# Side-chain swaps in a nanobody against a RelE/ParE toxin

The target is a bacterial type II toxin-antitoxin system RelE/ParE family toxin.

Target sequence: MTSRVRFEDEADAEYRAAARWYEGRRTGLALEFFDAVDAAVRQIVDLPRAGAKVPRLPTSLPVRRIPVKRFPYHVVYLEESAAIRVLALAHDRRKPGYWKSRLP

Starting nanobody binder, numbered sequentially along the chain: DVQLVESGGGLVQAGGSLRLSCAASGFNSDVYGEYWGRQAPGKGREWVSGIFQDEPRTAYASSVKGRFTISRDNAKNTLYLQMNNLKPEDTALYYCAKLNLNGDYRIYWGQGTQVTVSS

Backbone model:
Amino acid sequence: MTSRVRFEDEADAEYRAAARWYEGRRTGLALEFFDAVDAAVRQIVDLPRAGAKVPRLPTSLPVRRIPVKRFPYHVVYLEESAAIRVLALAHDRRKPGYWKSRLP
Amino acid sequence: DVQLVESGGGLVQAGGSLRLSCAASGFNSDVYGEYWGRQAPGKGREWVSGIFQDEPRTAYASSVKGRFTISRDNAKNTLYLQMNNLKPEDTALYYCAKLNLNGDYRIYWGQGTQVTVSS
Repeated sequence: MTSRVRFEDEADAEYRAAARWYEGRRTGLALEFFDAVDAAVRQIVDLPRAGAKVPRLPTSLPVRRIPVKRFPYHVVYLEESAAIRVLALAHDRRKPGYWKSRLP
Repeated sequence: DVQLVESGGGLVQAGGSLRLSCAASGFNSDVYGEYWGRQAPGKGREWVSGIFQDEPRTAYASSVKGRFTISRDNAKNTLYLQMNNLKPEDTALYYCAKLNLNGDYRIYWGQGTQVTVSS
């Protein structure tokens, strides 16, 4: 069964901004970041329950997060029946739950 | 369906040049990042060079900087790697990759083209 991955507009913007920032720090670093995020997304598709549950949300909204290896980011996602919905590419220093306004 | 096909590899003497091509099909929209990687026998994958969509900048691994040039032809939807002053340590399977941010947010890889540099 093939899962589709969809980034919310805000998560897409976060991904692109992080990539630009890393490339500005060191040539080629954005490529490493892309690879790390891709690995995290593939893990989510393969094992949607691999991410840790985000606490204090309704049971109908099983939001999970998984780390982006080597980078201070997590992919915050919600498994839906036909898709994986990425709510945020969240920097570890952002306020916990700042992405909650993106929930359905 | 998305497909990436590399070509242009082969056997070349040290100091020589090759131009690799990566023809893409099946992409509906802009691709954020396009890049070349390589894998030598018994070693892990190594990033070689990349080009970015919204700020078209090129990036190169330090081992190839000044010798390799990445470029693309938008009309042909083809990515190129011009490799000059080749060295035996450049021997590897070279593959292209595209990051499909305007679609499914996945990286797509080609199967690769072999480059062998003899001393």

All structures and binding effects here are computed, not measured.

## The binder's loops around target F34

Q: The binder's I107, in CDR3, rests against target F34 and D38, with a backbone hydrogen bond to D38. Does I107R do anything to binding?

A: Yes, it is predicted to weaken it, so the starting design remains the parent sequence, on which the next step builds. No reliable pose emerges. Arginine probably suits the hydrophobic surface of F34 poorly, despite the acid nearby.

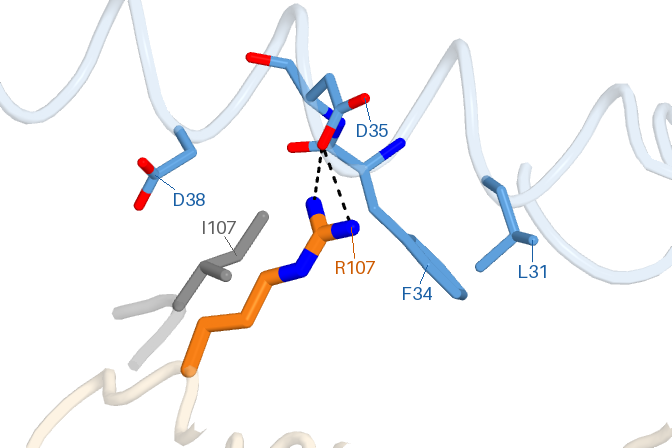
I107R beside target L31, F34, D35 and D38, with the old side chain gray, the new one orange and target residues blue. Here and below, any dashes link polar atoms that lie close in one sampled model; the text counts only contacts that most of the models share.

Q: Y32, in the binder's CDR1, touches target R16 and F34. What happens to affinity with Y32P?

A: Predicted affinity falls, and the swap is dropped. The binder's placement becomes uncertain. Proline removes a broad aromatic surface and constrains the backbone, and either could matter.

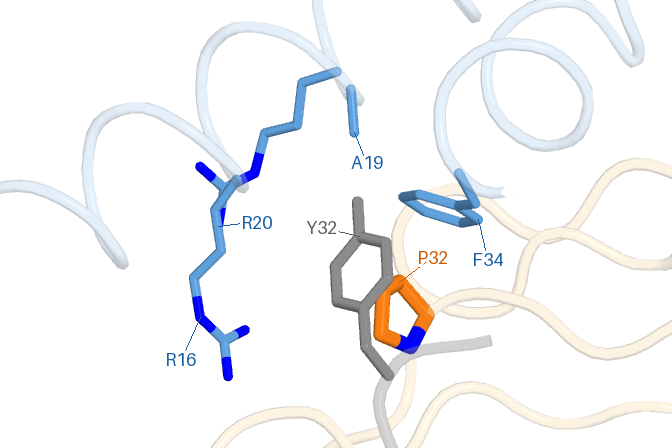
Y32P near target R16, A19, R20 and F34.

Q: L99, in CDR3, lies against target F34. If the parent sequence acquires L99Y, which way would binding move?

A: Sharply downward, by prediction, so leucine stays. There is no dependable pose to inspect, but the space may be too tight for a rigid ring with a polar tip.

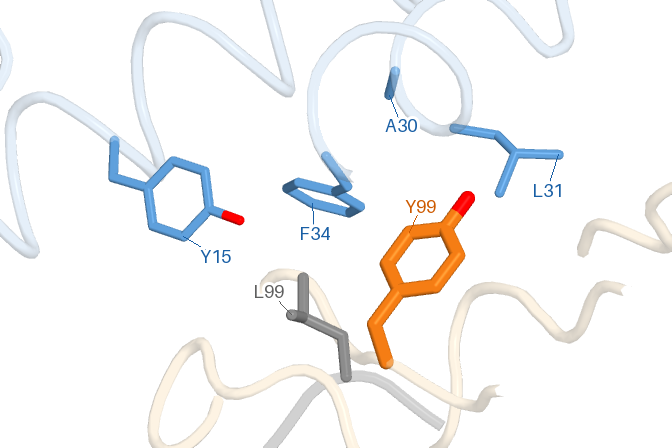
L99Y among target Y15, A30, L31 and F34.

Q: F52, in CDR2, contacts target E23, A30, L31 and F34. Is F52Y an upgrade over the parent sequence?

A: Yes, it is a predicted upgrade, and it is carried forward. Tyrosine gives up the other contacts but still leans on E23 and now hydrogen bonds to it. Pairing a hydroxyl with that carboxylate probably outweighs the lost packing.

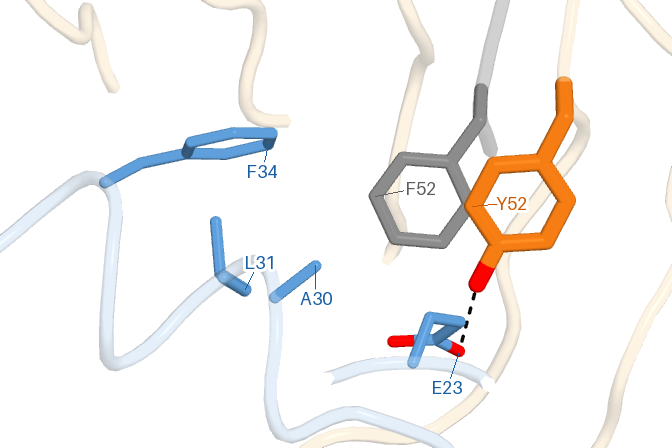
F52Y with target E23, A30, L31 and F34.

## CDR3 and CDR1 along the target's helices

Q: The binder's D104, in CDR3, only grazes target V41. Does D104E affect binding at all?

A: Yes, it greatly weakens modelled binding and is discarded. No convincing pose is found, and the faint original contact does not explain the loss. Since the charge is unchanged, the shorter aspartate may help shape the loop.

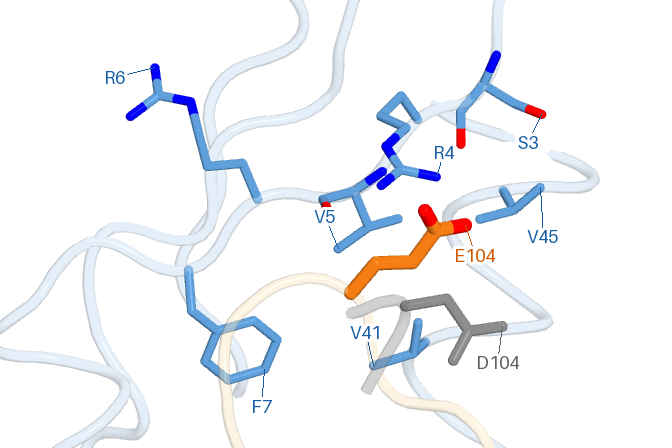
D104E laid onto the earlier design's pose, near target V5, F7, V41 and V45.

Q: D30, in CDR1, forms a salt bridge with target R16. What happens to affinity with D30N?

A: Computed affinity holds about steady, and the parent sequence keeps aspartate. Asparagine only brushes R16, while binder I107 loses contact with target F34. The salt bridge seems to add little, perhaps because water competes for both charges.

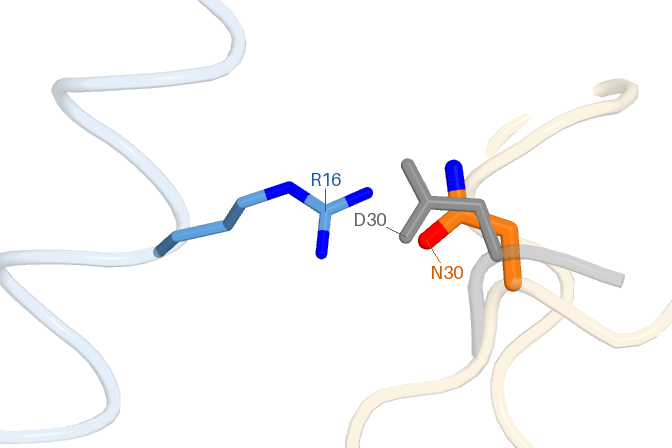
D30N beside target R16.

Q: Binder Y32 now rests against target F34. Which way would binding move with Y32V?

A: Steeply downward, the prediction says, so tyrosine stays. The variant cannot be placed reliably. Valine is hydrophobic but, like proline, probably lacks the reach and flat face of the ring.

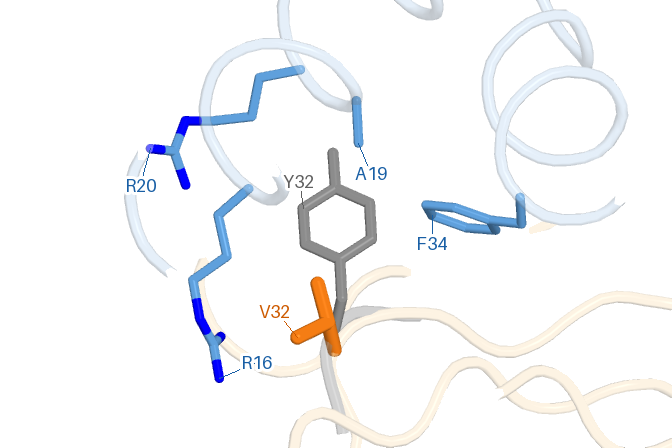
Y32V laid onto the earlier design's pose, with target R16, A19, R20 and F34.

Q: Binder I107 still touches target F34 and D38, with its backbone hydrogen bond to D38. Is I107L an upgrade?

A: Yes, a large predicted one, and it joins F52Y in the parent sequence. Leucine keeps those interactions and also reaches target L31 and D35, although binder W47 loses contact with L31. Branching one carbon farther from the backbone probably fits this helix face better.

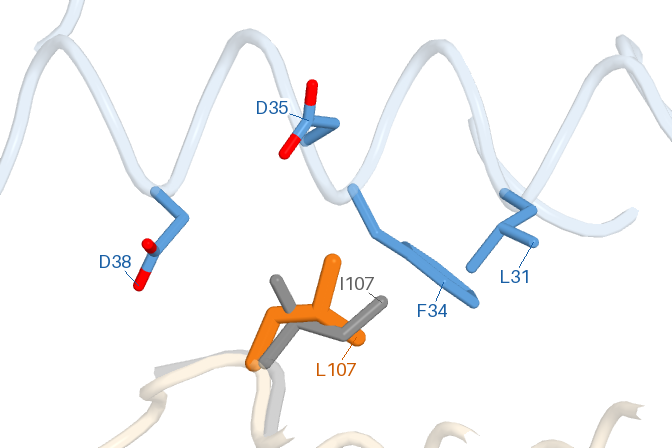
I107L against target L31, F34, D35 and D38.

## Loop positions around the hydrophobic patch

Q: Binder D30 remains salt-bridged to target R16. Does D30E do anything to binding?

A: Yes, it is expected to weaken it, so it is not kept. Glutamate makes the same salt bridge, leaving the loss unexplained by contacts. A longer, more flexible side chain may cost more to hold still.

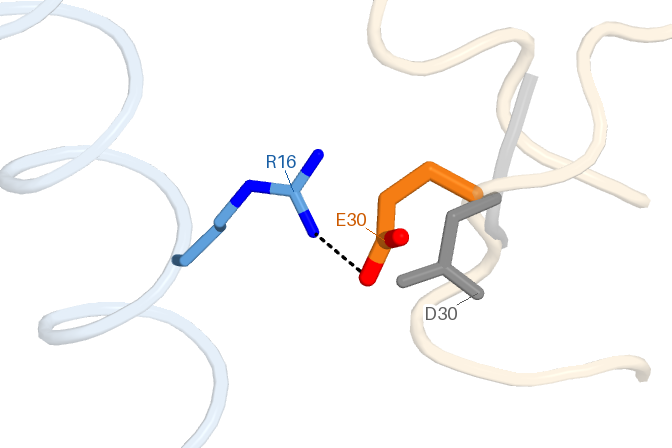
D30E next to target R16.

Q: G103, in CDR3, makes only glancing contact with target V5. What happens to affinity with G103D?

A: Predicted affinity falls sharply, and glycine stays. Aspartate touches V5 just as faintly, so the contacts offer no explanation. The loop may need a backbone shape that glycine adopts more easily.

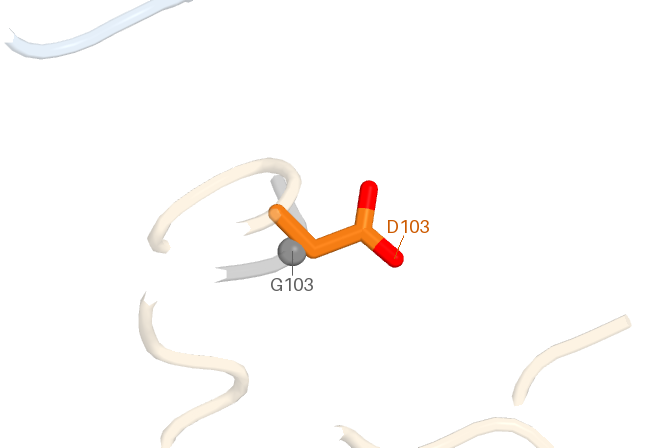
G103D, with no target residue close enough to be drawn.

Q: E55, in CDR2, has no consistent contact with the target. If the parent sequence acquires E55I, where would binding go?

A: Far downward, as modelled, and the swap is dropped. Isoleucine meets target R20 and E23, while binder Y32 trades target R20 for R16 and binder W47 regains target L31. Binder D30 loses its salt bridge, and binder L99 leaves target Y15. The new packing may not repay this wider rearrangement or the loss of an acid near R20.

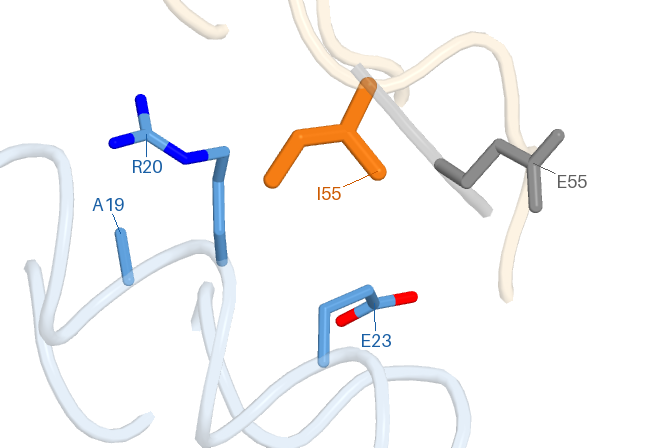
E55I with the old binder laid onto the new pose, near target A19, R20 and E23.

Q: R106, in CDR3, forms a salt bridge with target D38 and lies against target R42, which is also positive. Is R106H an upgrade?

A: No, it is a predicted sideways move, so arginine stays. Histidine hydrogen bonds to D38 and still touches R42, and binder E55 gains contact with target R20. Less repulsion from R42 may offset the lost salt bridge.

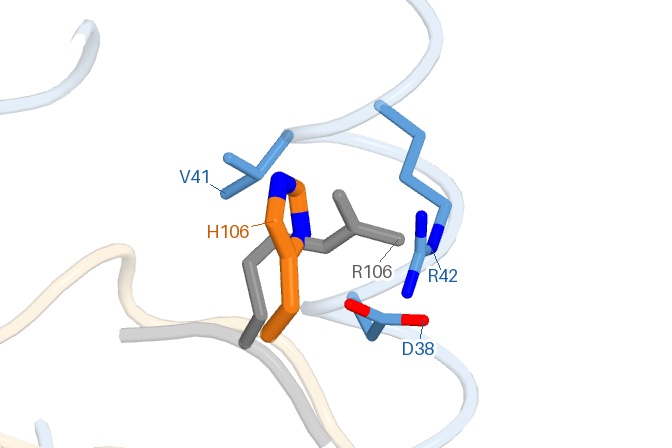
R106H with target D38, V41 and R42.

## Contacts from target F7 to R42

Q: Y105, in CDR3, nestles against target F7, D12 and Y15 and hydrogen bonds to D12. Does Y105N change binding?

A: Yes, it severely weakens predicted binding and is rejected. No trustworthy pose results. Asparagine can hydrogen bond, but is probably too short and polar to replace a ring among aromatic neighbours.

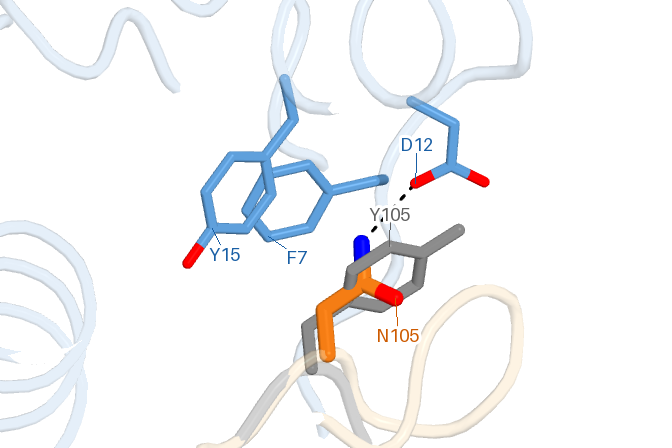
Y105N near target F7, D12 and Y15.

Q: Binder Y52 leans on target E23 and hydrogen bonds to it. What happens to affinity with Y52S?

A: Computed affinity drops steeply, so tyrosine stays. The bound arrangement is uncertain, but a hydroxyl alone seems insufficient without the ring that carries it out to E23.

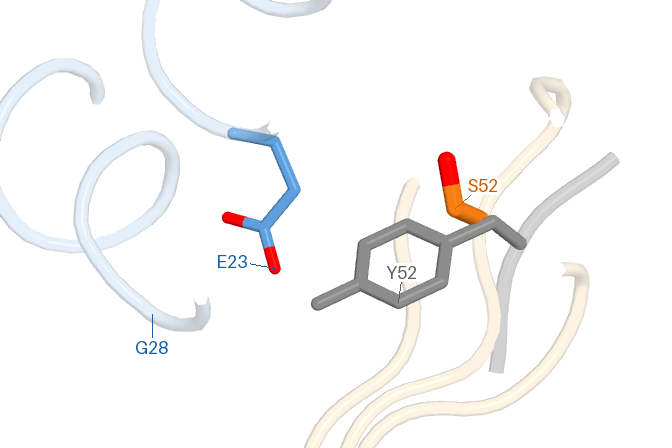
Y52S laid onto the earlier design's pose, beside target E23 and G28.

Q: Binder G103 just skims target V5. Which way would binding move with G103Y?

A: A long way down, by prediction, and glycine is retained. Tyrosine also only skims V5, and binder W47 regains target L31, neither of which explains the drop. With both an acid and an aromatic disfavored, a backbone preference for glycine looks more likely.

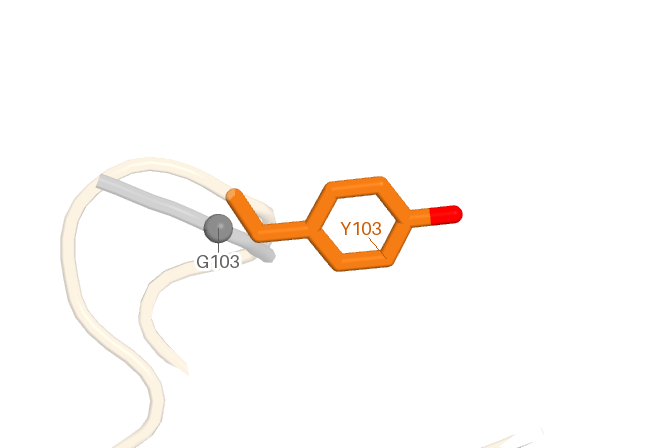
G103Y, with no target residue near enough to show.

Q: Binder L107 lies against target L31, F34, D35 and D38, with a backbone hydrogen bond to D38. Is L107R an upgrade?

A: No, it is a major predicted downgrade, and leucine stays. As with I107R, no reliable pose emerges. Burying a charge against L31 and F34 probably costs more than the nearby acids return.

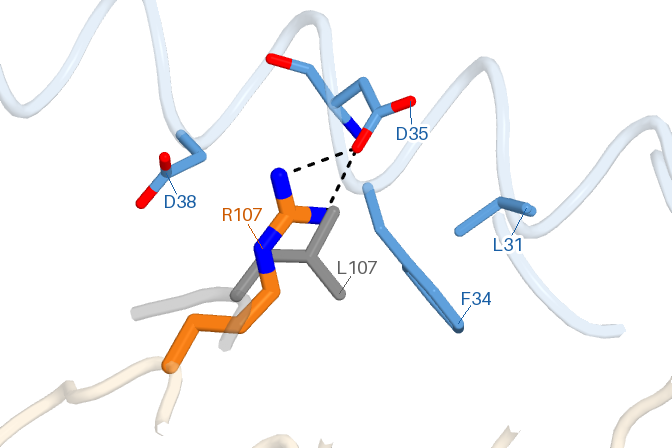
L107R beside target L31, F34, D35 and D38.

Q: L101, in CDR3, sits against target Y15 and R16. Does L101Y do anything to binding?

A: Yes, it is computed to weaken it greatly, and it is set aside. Tyrosine touches the same residues, so the contacts do not account for this. Its larger, stiffer side chain may fit them less comfortably.

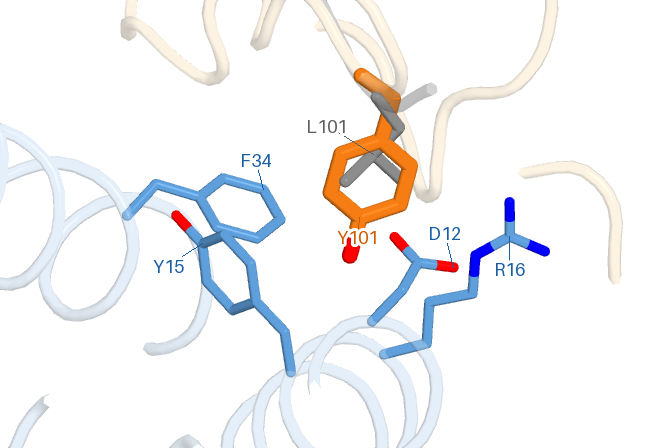
L101Y among target D12, Y15, R16 and F34.

Q: Binder R106 pairs with target D38 and rests on target R42. What happens to affinity with R106S?

A: Modelled affinity plunges, so the parent sequence is unchanged. Serine makes no lasting contact and the pose shifts. Binder Y32 and Q53 pick up target R16, and binder W47 picks up target L31. Meanwhile the binder loses D30's salt bridge, Y52's hydrogen bond and Y32's contact with target R20. Since histidine is tolerated, reaching D38 and R42 probably matters more than charge.

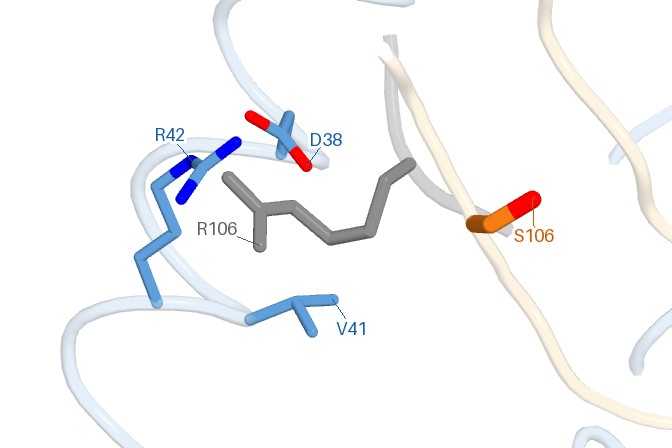
R106S near target D38, V41 and R42.

Q: Binder D30 still forms its salt bridge with target R16. With L107 now in the parent sequence, which way would D30N move binding?

A: Probably nowhere, as the prediction stays about flat, and aspartate is kept. Asparagine again only brushes R16, reinforcing the inference that size matters more than charge here.

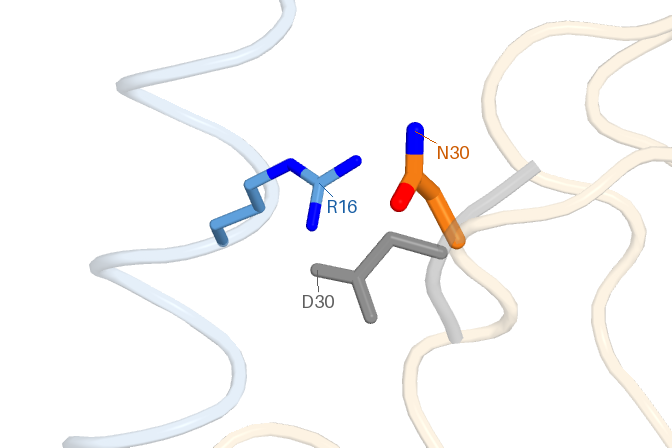
D30N alongside target R16.

## The whole interface

The best design carries F52Y+I107L. It is predicted to bind far better than the starting nanobody, with moderate confidence in its modelled interface.

Final sequence: DVQLVESGGGLVQAGGSLRLSCAASGFNSDVYGEYWGRQAPGKGREWVSGIYQDEPRTAYASSVKGRFTISRDNAKNTLYLQMNNLKPEDTALYYCAKLNLNGDYRLYWGQGTQVTVSS

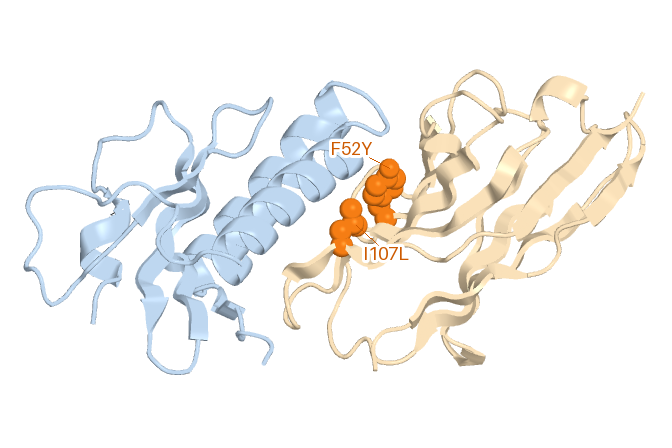
The final complex, with the target pale blue, the binder pale orange and the side chains changed by F52Y+I107L as orange spheres.

The predictions favor a binder that covers target Y15, L31 and F34 with well-fitted hydrophobic side chains. That means leucine at binder positions 99, 101 and 107, and tyrosine at 32. Around this patch, they favor side chains that both pack and bond to the target's acids: binder Y52 to E23, Y105 to D12, and arginine or histidine at 106 to D38. Binder position 30 accepts aspartate or asparagine, while G103, D104 and E55 are best retained despite making little direct contact.

They disfavor arginine at binder position 107, tyrosine at 99 or 101, and small replacements at 32, 52, 105 or 106. They also disfavor lengthening the aspartate at 30 or 104, adding a side chain at 103, and placing isoleucine at 55, even though it makes new contacts.